The starting design is a 63-residue helical minibinder, modelled against an ABM domain-containing protein from Stappiaceae.

Target sequence: MTEPCLELVVFKVKDADKARLARRAAQDTVSTYDGFLSWTAYEACEDKGLFADVVLWRDLNAAKAAADKVMKDPGFKAIMAEIDGLVTMSHYQADRTVTADAVAA

Starting binder sequence: MRRSRMSPAAYYLLKSLYRQIKEAIENGEEDEEVELAIFYFFFLLRLFYRSGAGEEAIEVLLQ

Predicted complex (target, then binder):
Amino acid sequence: MTEPCLELVVFKVKDADKARLARRAAQDTVSTYDGFLSWTAYEACEDKGLFADVVLWRDLNAAKAAADKVMKDPGFKAIMAEIDGLVTMSHYQADRTVTADAVAA
Amino acid sequence: MRRSRMSPAAYYLLKSLYRQIKEAIENGEEDEEVELAIFYFFFLLRLFYRSGAGEEAIEVLLQ
């Protein structure tokens, strides 16, 4: 079984309220794309306007196809317009996951 | 030496948009799809400049 591909996008936004609304619309649309598994939208705890998108795709090819599809859809102009800094946009494969053993007793 | 970190994915998209725009110009196409590609291309290029990778992006596009 192939491990999902993680897409990590860390970016700064101009107007957090506008970005949140546009981001929710982007999530709704992207959730219909082939190979989409999940999108968790994060906001930095101590840096206002710094957002992180953690998106899981079936594989890297699905993530790349999705990116191409986004760039052909005018519906993403609203979220793009709010981005004023890109810290990273990159893809990862999981290596090892360790979780807390909170229920062993 | 510190460098701005623009990922391979960001460069892939920038190059893809650039190629799409060049092909559209060569074919005389001026539709909404081309206008959108131009919008996203310059938006992305602006992000490269804000991260300090603008000159590197231009060098990559000119390869």

All structures and binding outcomes described here are computed, and none comes from an experiment. Residues cited with numbers of 64 or higher belong to the target, and the rest to the binder.

The binder lies across a helical stretch of the target and the strand that follows it. In its opening loop, M6 rests on target L86 and S7 hydrogen-bonds to the M89 backbone. Helix 1 sets L13 and L17 against target M71, while Y12 hydrogen-bonds to D68. Helix 2 lays L36, F39, Y40, F43, L47 and R50 along the target from K72 to L86. Each round edits the parent sequence, meaning the best design so far.

## Round 1: A10T, Y40Q

Binder A10, in helix 1, only grazes target M89. Y40 sits against M71, F76, K77 and M80 and hydrogen-bonds to the backbone of D73 and K77. Together the edits are predicted to weaken binding greatly, and no reliable pose emerges. Losing the aromatic ring is a plausible cause, though A10T may contribute.

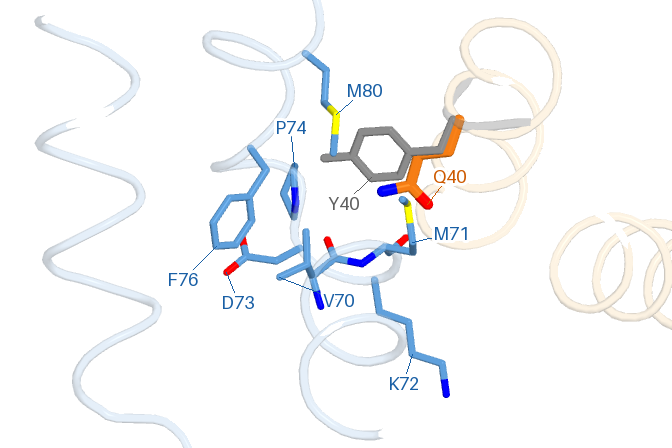
Y40Q laid onto the parent's pose near target M71, F76 and M80, with the old side chain gray, the new one orange and target residues blue. Only one of the repeated predictions is pictured each time, with dashes for its possible hydrogen bonds; the discussion ignores those that don't recur across predictions.

## Round 2: E33R, F39E, L47N

Along helix 2, E33 brushes target K72, F39 leans on K77, and L47 covers I83, G85 and L86. This set is predicted to be damaging. The variant's placement is uncertain, but charge repulsion near K72 and the loss of hydrophobic surface are both possible reasons.

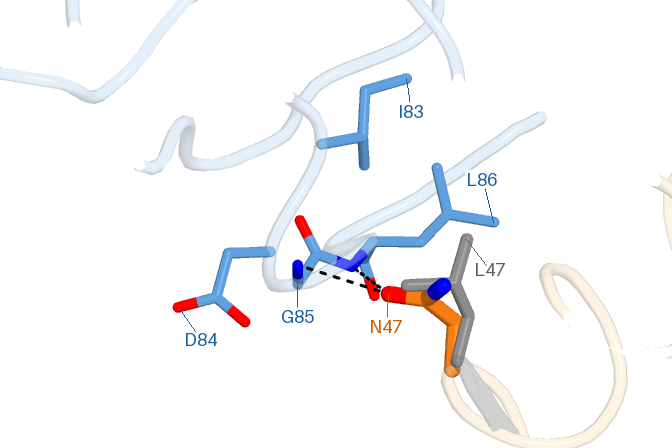
L47N beside the target loop from I83 to L86.

## Round 3: S7I, Y12L, L47F

These edits replace the binder's hydrogen-bond partners for target M89 and D68, and enlarge the leucine lying on I83, G85 and L86. Weaker binding is predicted, without a dependable pose. The side chains of I7 and L12 cannot hydrogen-bond, and F47 may crowd the target loop.

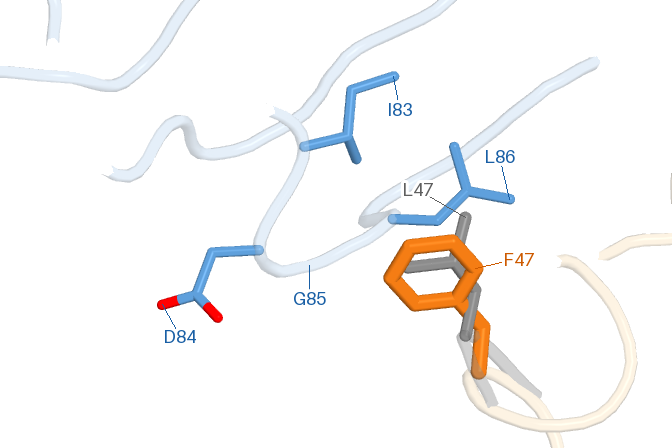
L47F with target I83, D84, G85 and L86.

## Round 4: L36Q, Y40L, F43H

Binder L36 touches target K72, D73, P74 and K77, Y40 lies among M71, F76, K77 and M80, and F43 meets M80 and I83. Changing them together is predicted to be severely damaging. No clear binding mode remains, perhaps because helix 2 gives up nonpolar packing and the tyrosine hydroxyl at once.

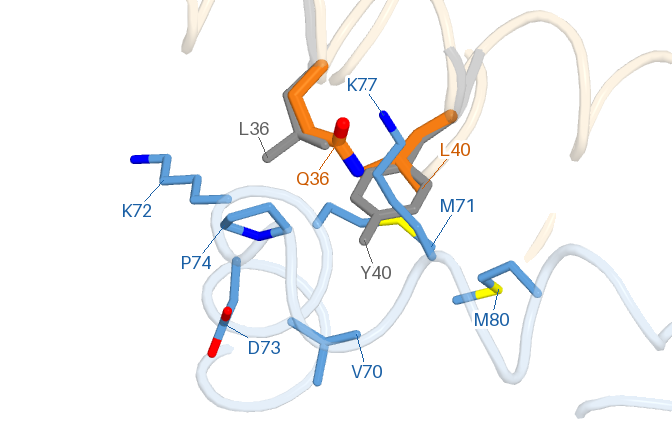
L36Q and Y40L laid onto the parent's pose, near target M71, P74, K77 and M80.

## Round 5: Y40H

Histidine replaces the binder tyrosine that bonds to the backbone of target D73 and K77. This edit alone is predicted to weaken binding sharply, leaving the pose unresolved. Histidine is aromatic and can hydrogen-bond, so the site probably depends on tyrosine's length and larger ring.

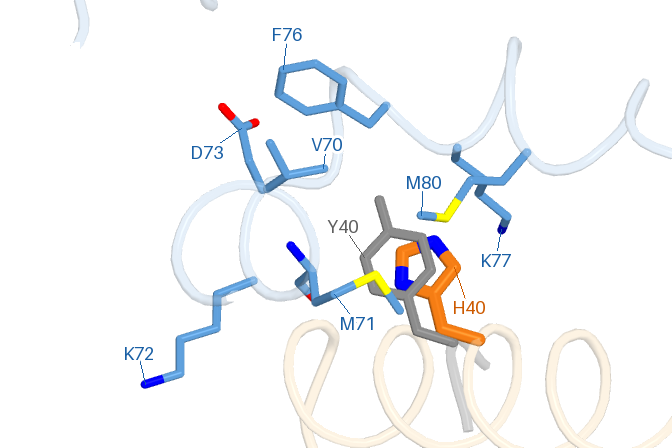
Y40H among target M71, D73, F76, K77 and M80.

## Round 6: Y40T

The same tyrosine, which also spans target M71 and M80, becomes a small threonine. The edit is predicted to be damaging, though less so than histidine. There is no trustworthy pose to explain that difference, but a hydroxyl on a short side chain seems unable to stand in for tyrosine.

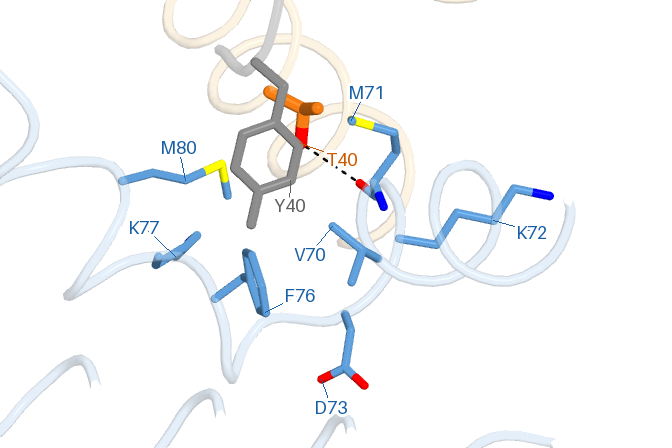
Y40T among target M71, D73, F76, K77 and M80.

## Round 7: A9S, R50K

Binder A9 makes only glancing contact with target M89 and H91, while R50 lies on D84 and bonds to its backbone. The pair is predicted to strengthen binding, and both edits enter the parent sequence. S9 hydrogen-bonds to H91, and K50 keeps the arginine's contacts while adding a salt bridge to D84. Either new polar interaction could account for the gain.

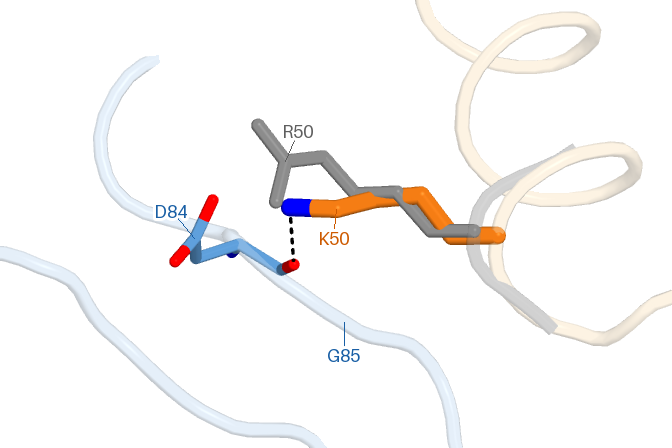
R50K next to target D84 and G85.

## Round 8: L47Q

Binder L47, resting on target I83, G85 and L86, becomes glutamine. This is predicted to be advantageous and is carried forward. Q47 still touches L86 and now hydrogen-bonds to the backbone of G85 and L86, although K50 loses its bond to the D84 backbone. The loop's exposed backbone apparently suits a polar partner. The asparagine of round 2 may have been too short, or undone by its companion edits.

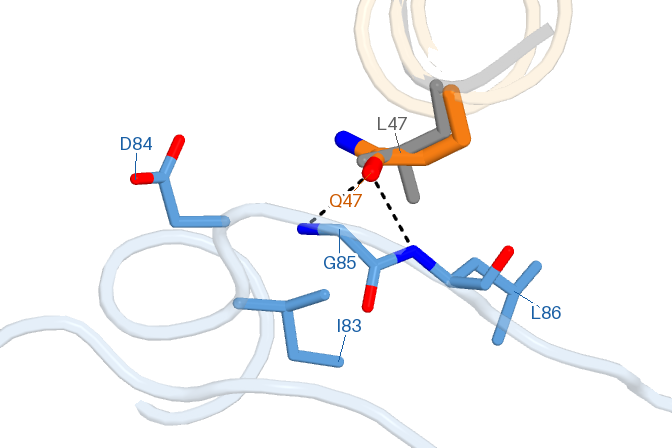
L47Q beside target I83, G85 and L86.

## Round 9: Y12R, L13M, F43V

In the parent sequence, Y12 touches target K64 and bonds to D68, L13 nestles among A67, M71 and M89, and F43 covers M80 and I83. The combination is predicted to weaken binding. M13 keeps the leucine's partners, but R12 brings its positive charge close to K64 and V43 no longer reaches I83. Those changes may outweigh the packing gained by binder F39, Q47 and K50.

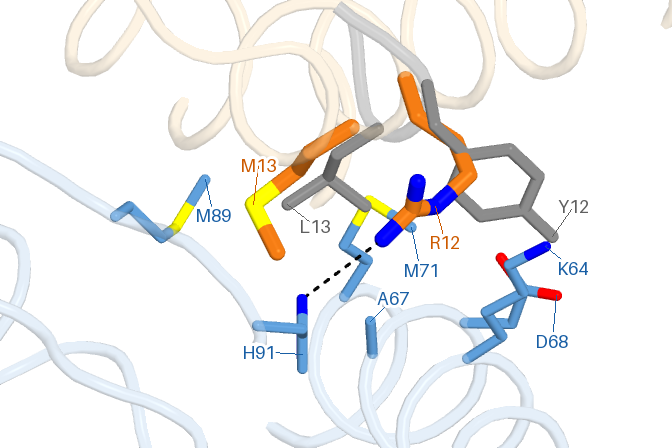
L13M and Y12R facing target K64, D68, M71 and M89.

## Round 10: L13I, L36T, E56Q

Binder L13 contacts target A67, M71 and M89, and L36 contacts K72, D73, P74 and K77. E56, in helix 3, has no lasting target partner. These edits are predicted to be damaging. I13 loses A67, T36 loses K72 and D73, and a hydrogen bond from binder S16 to D68 disappears. Thinner contact along the target's helical stretch may be responsible, despite a new bond from Y40 to the F76 backbone.

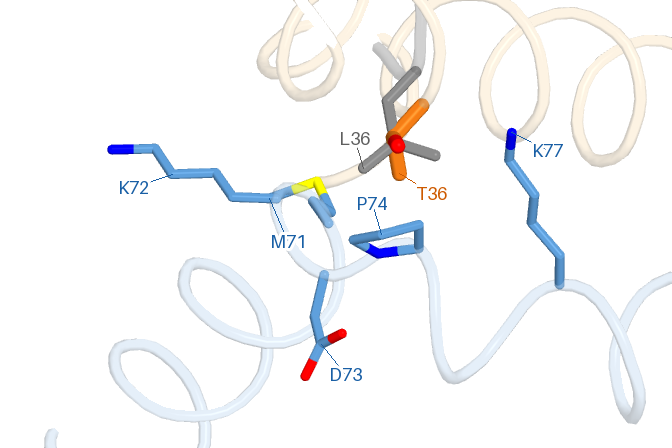
L36T near target K72, D73, P74 and K77.

## Round 11: L13I, F43W, Q47M

Before the edits, binder L13 meets target A67, M71 and M89, F43 meets M80 and I83, and Q47 bonds to the backbone of G85 and L86. Binding is predicted to weaken. W43 retains its packing and bonds to the M80 backbone, and K50 regains its backbone bond to D84. However, I13 loses M89 and M47 cannot make the glutamine's hydrogen bonds, a likely cost given round 8.

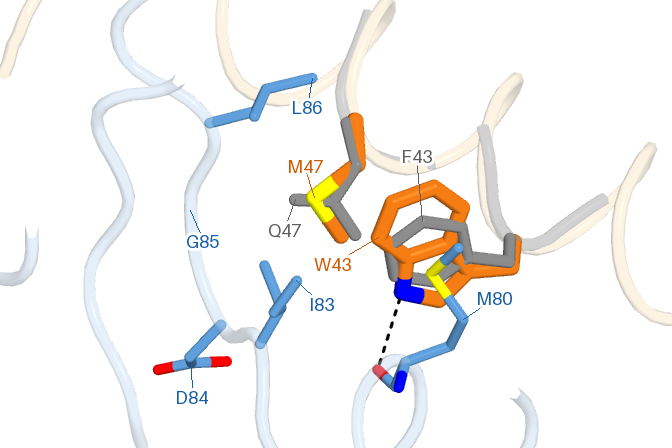
Q47M and F43W against target M80, I83, G85 and L86.

## Round 12: Y40H, F43V

Both binder rings on target M80 are replaced: Y40, which also holds the backbone of D73 and K77, and F43, which extends to I83. The pair is predicted to be damaging. H40 touches M71 and M80 and bonds to the M71 backbone, but lets go of D73, F76 and K77. V43 keeps only M80. The smaller side chains probably underfill this surface.

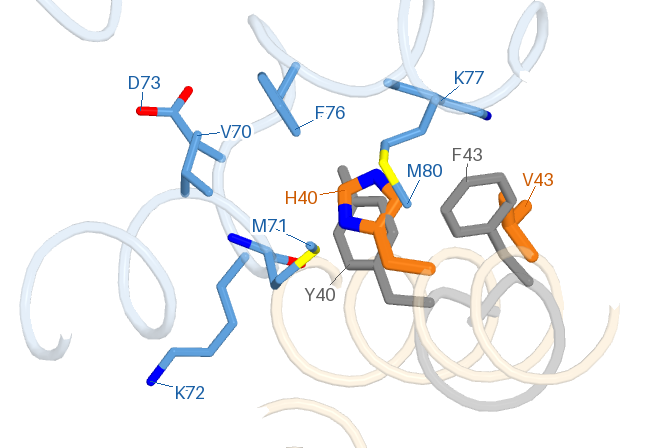
Y40H and F43V with target M71, F76, K77 and M80.

## Round 13: Y40H

The lone histidine edit recurs on a parent sequence that now carries S9, Q47 and K50, with Y40 still bonded to target D73 and K77. It is predicted to weaken binding greatly. H40 again bonds to the M71 backbone and loses D73, F76 and K77, suggesting that tyrosine's reach matters. The contacts do not explain why the loss is milder with F43V alongside.

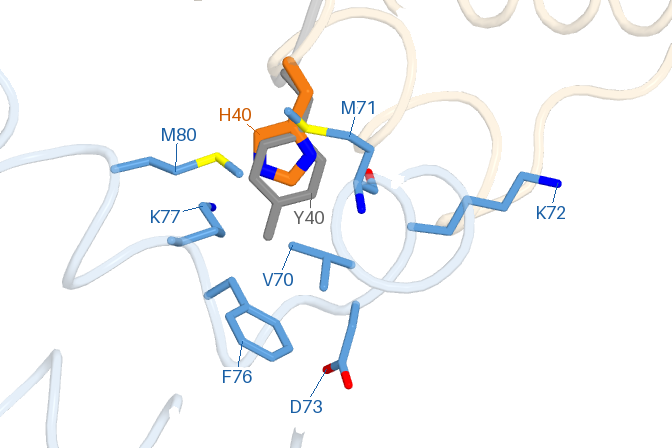
Y40H surrounded by target M71, D73, F76, K77 and M80.

## Round 14: L13I, S16N, Y40H

Binder L13 and Y40 both press on target M71, and S16 hydrogen-bonds to D68. Editing all of them is predicted to be highly damaging, and the binder cannot be placed with confidence. Y40H could be enough to cause this, so little can be inferred about the helix 1 edits.

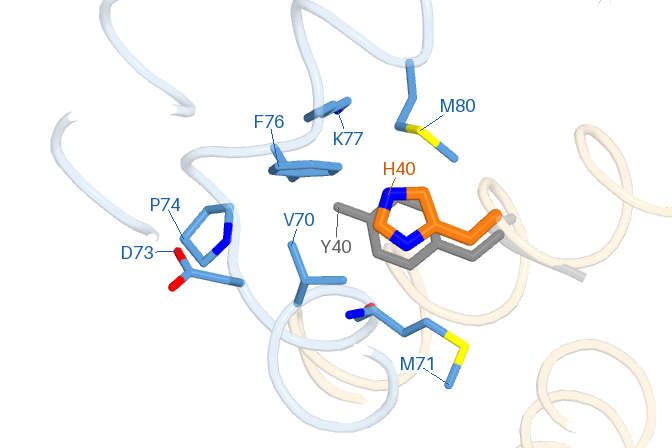
Y40H near target M71, P74, F76 and M80.

## Round 15: Y12R, L13I

In helix 1, Y12 lies on target K64 and bonds to D68, next to L13 on A67, M71 and M89. The edits are predicted to be tolerated, with about the same binding, and the parent sequence stays as it is. R12 forms a salt bridge with D68 and bonds to the K64 backbone, while I13 keeps the leucine's partners. Binder S16 loses its bond to D68, which may offset those gains.

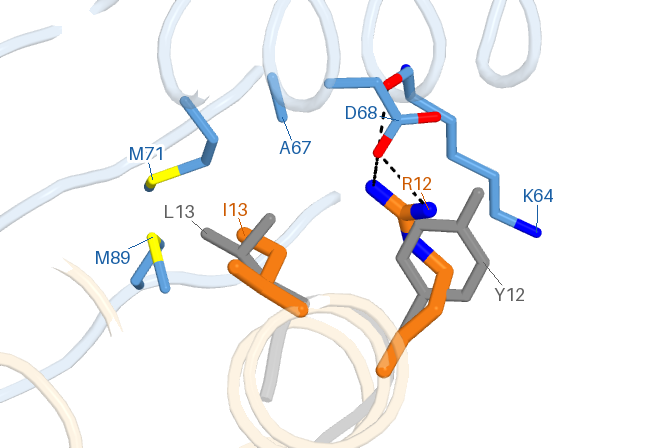
L13I and Y12R opposite target K64, A67, D68, M71 and M89.

## Round 16: R5I, S7N, L36D

In the binder's opening loop, R5 has no stable contact, while S7 bonds to the target M89 backbone and touches S90. L36 covers K72, D73, P74 and K77. A large loss of binding is predicted, with no credible pose. One possibility is that aspartate, charged and short, sits poorly against P74 and the acidic D73, though the loop edits may also hurt.

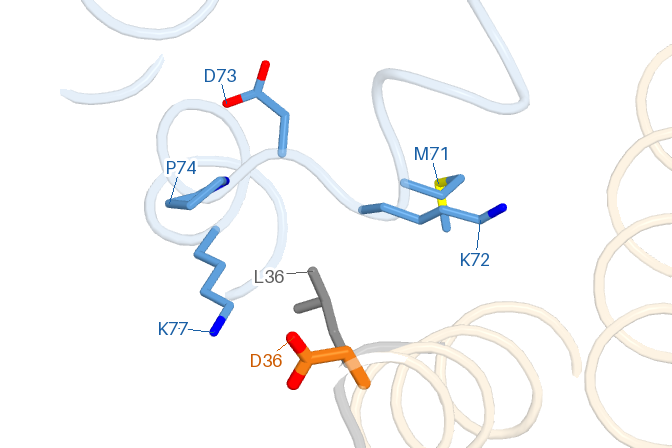
L36D beside target K72, D73, P74 and K77.

## Round 17: L13F, Y40H

Binder L13, on target A67, M71 and M89, grows larger, while Y40, on M71, F76, K77 and M80, shrinks. This is predicted to weaken binding severely, and the arrangement of the complex is uncertain. Extra bulk at position 13 does not appear to make up for the missing tyrosine.

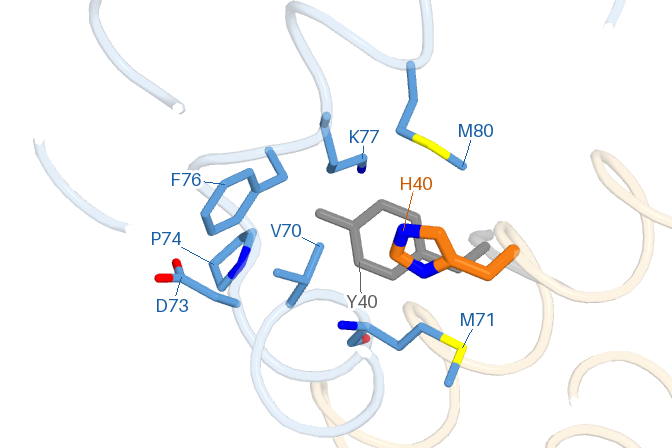
Y40H with target M71, D73, F76, K77 and M80.

## Round 18: Y12R, L36T, A37M

Binder Y12 contacts target K64 and D68, L36 contacts K72, D73, P74 and K77, and A37 has no consistent partner. The set is predicted to be advantageous and joins the parent sequence. R12 forms a salt bridge with D68, T36 keeps all its partners except K77, and M37 reaches K72. Binder Q20 also gains a hydrogen bond to K72, as does Y40 to the F76 backbone. Closer engagement around D68 and K72 may explain the gain, but no single edit can be credited.

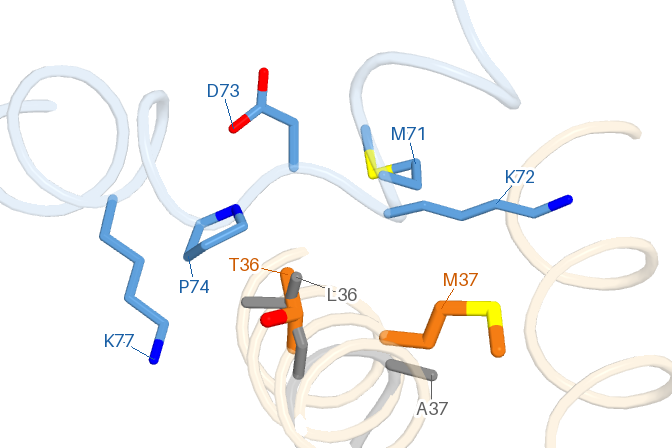
L36T and A37M near target K72, D73 and P74.

## Round 19: L13I, F43V

Binder L13 still sits among target A67, M71 and M89, and F43 on M80 and I83. Swapping both for beta-branched residues is predicted to weaken binding. I13 retains only M89 and V43 only M80. Binder R12 also loses its salt bridge and lies near the like-charged K64, and M6 leaves L86. Poorer hydrophobic fit may be unsettling the neighboring contacts.

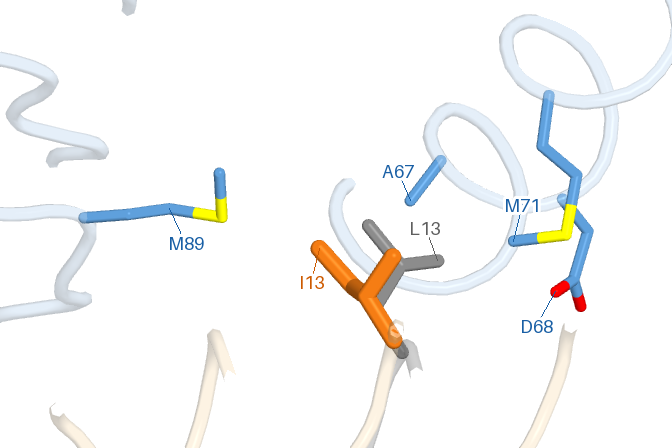
L13I with target A67, D68, M71 and M89.

## What the predictions favor

The best design comes from round 18 and carries A9S, Y12R, L36T, A37M, L47Q and R50K. It is predicted to bind far more strongly than the starting design, with a confidently modelled interface.

Final binder sequence: MRRSRMSPSAYRLLKSLYRQIKEAIENGEEDEEVETMIFYFFFLLRQFYKSGAGEEAIEVLLQ

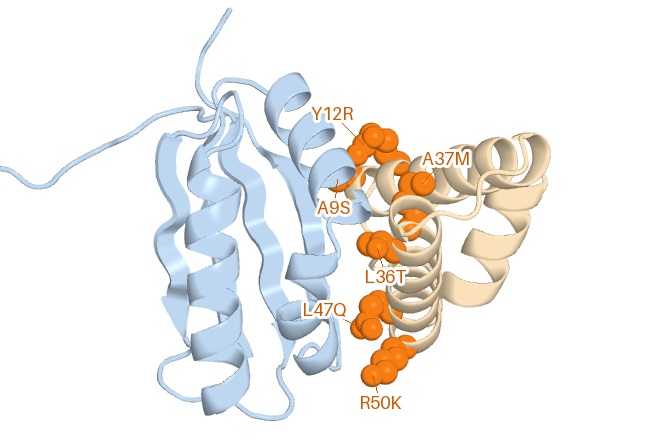
The whole final complex, with the target pale blue, the binder pale orange and side chains that differ from the start as orange spheres.

Above all, the predictions favor tyrosine at binder position 40, where it packs among target M71, F76, K77 and M80 and hydrogen-bonds to the nearby backbone. Every variant with histidine, glutamine, threonine or leucine there is predicted to bind more weakly. Around it, they favor hydrophobic side chains with enough reach: L13 for target A67, M71 and M89, and F43 for M80 and I83. Valine at 43 repeatedly loses I83 and isoleucine at 13 often sheds contacts, though both appear only in combined edits.

Toward the edges, the predictions favor polar side chains matched to a target partner. The clearest case is binder Q47 on the backbone of G85 and L86. Support for S9 with target H91, K50 with D84, R12 with D68, and T36 and M37 around K72 comes from edits made in groups. Arginine at 12 is sensitive to placement, since it can pair with D68 or end up beside the positive K64.

The changes to avoid, on these predictions, are replacing Y40, shrinking the hydrophobic residues around it and, more tentatively, putting an acid at position 36 or giving up the hydrogen bonds from S7 and Q47 to the target backbone.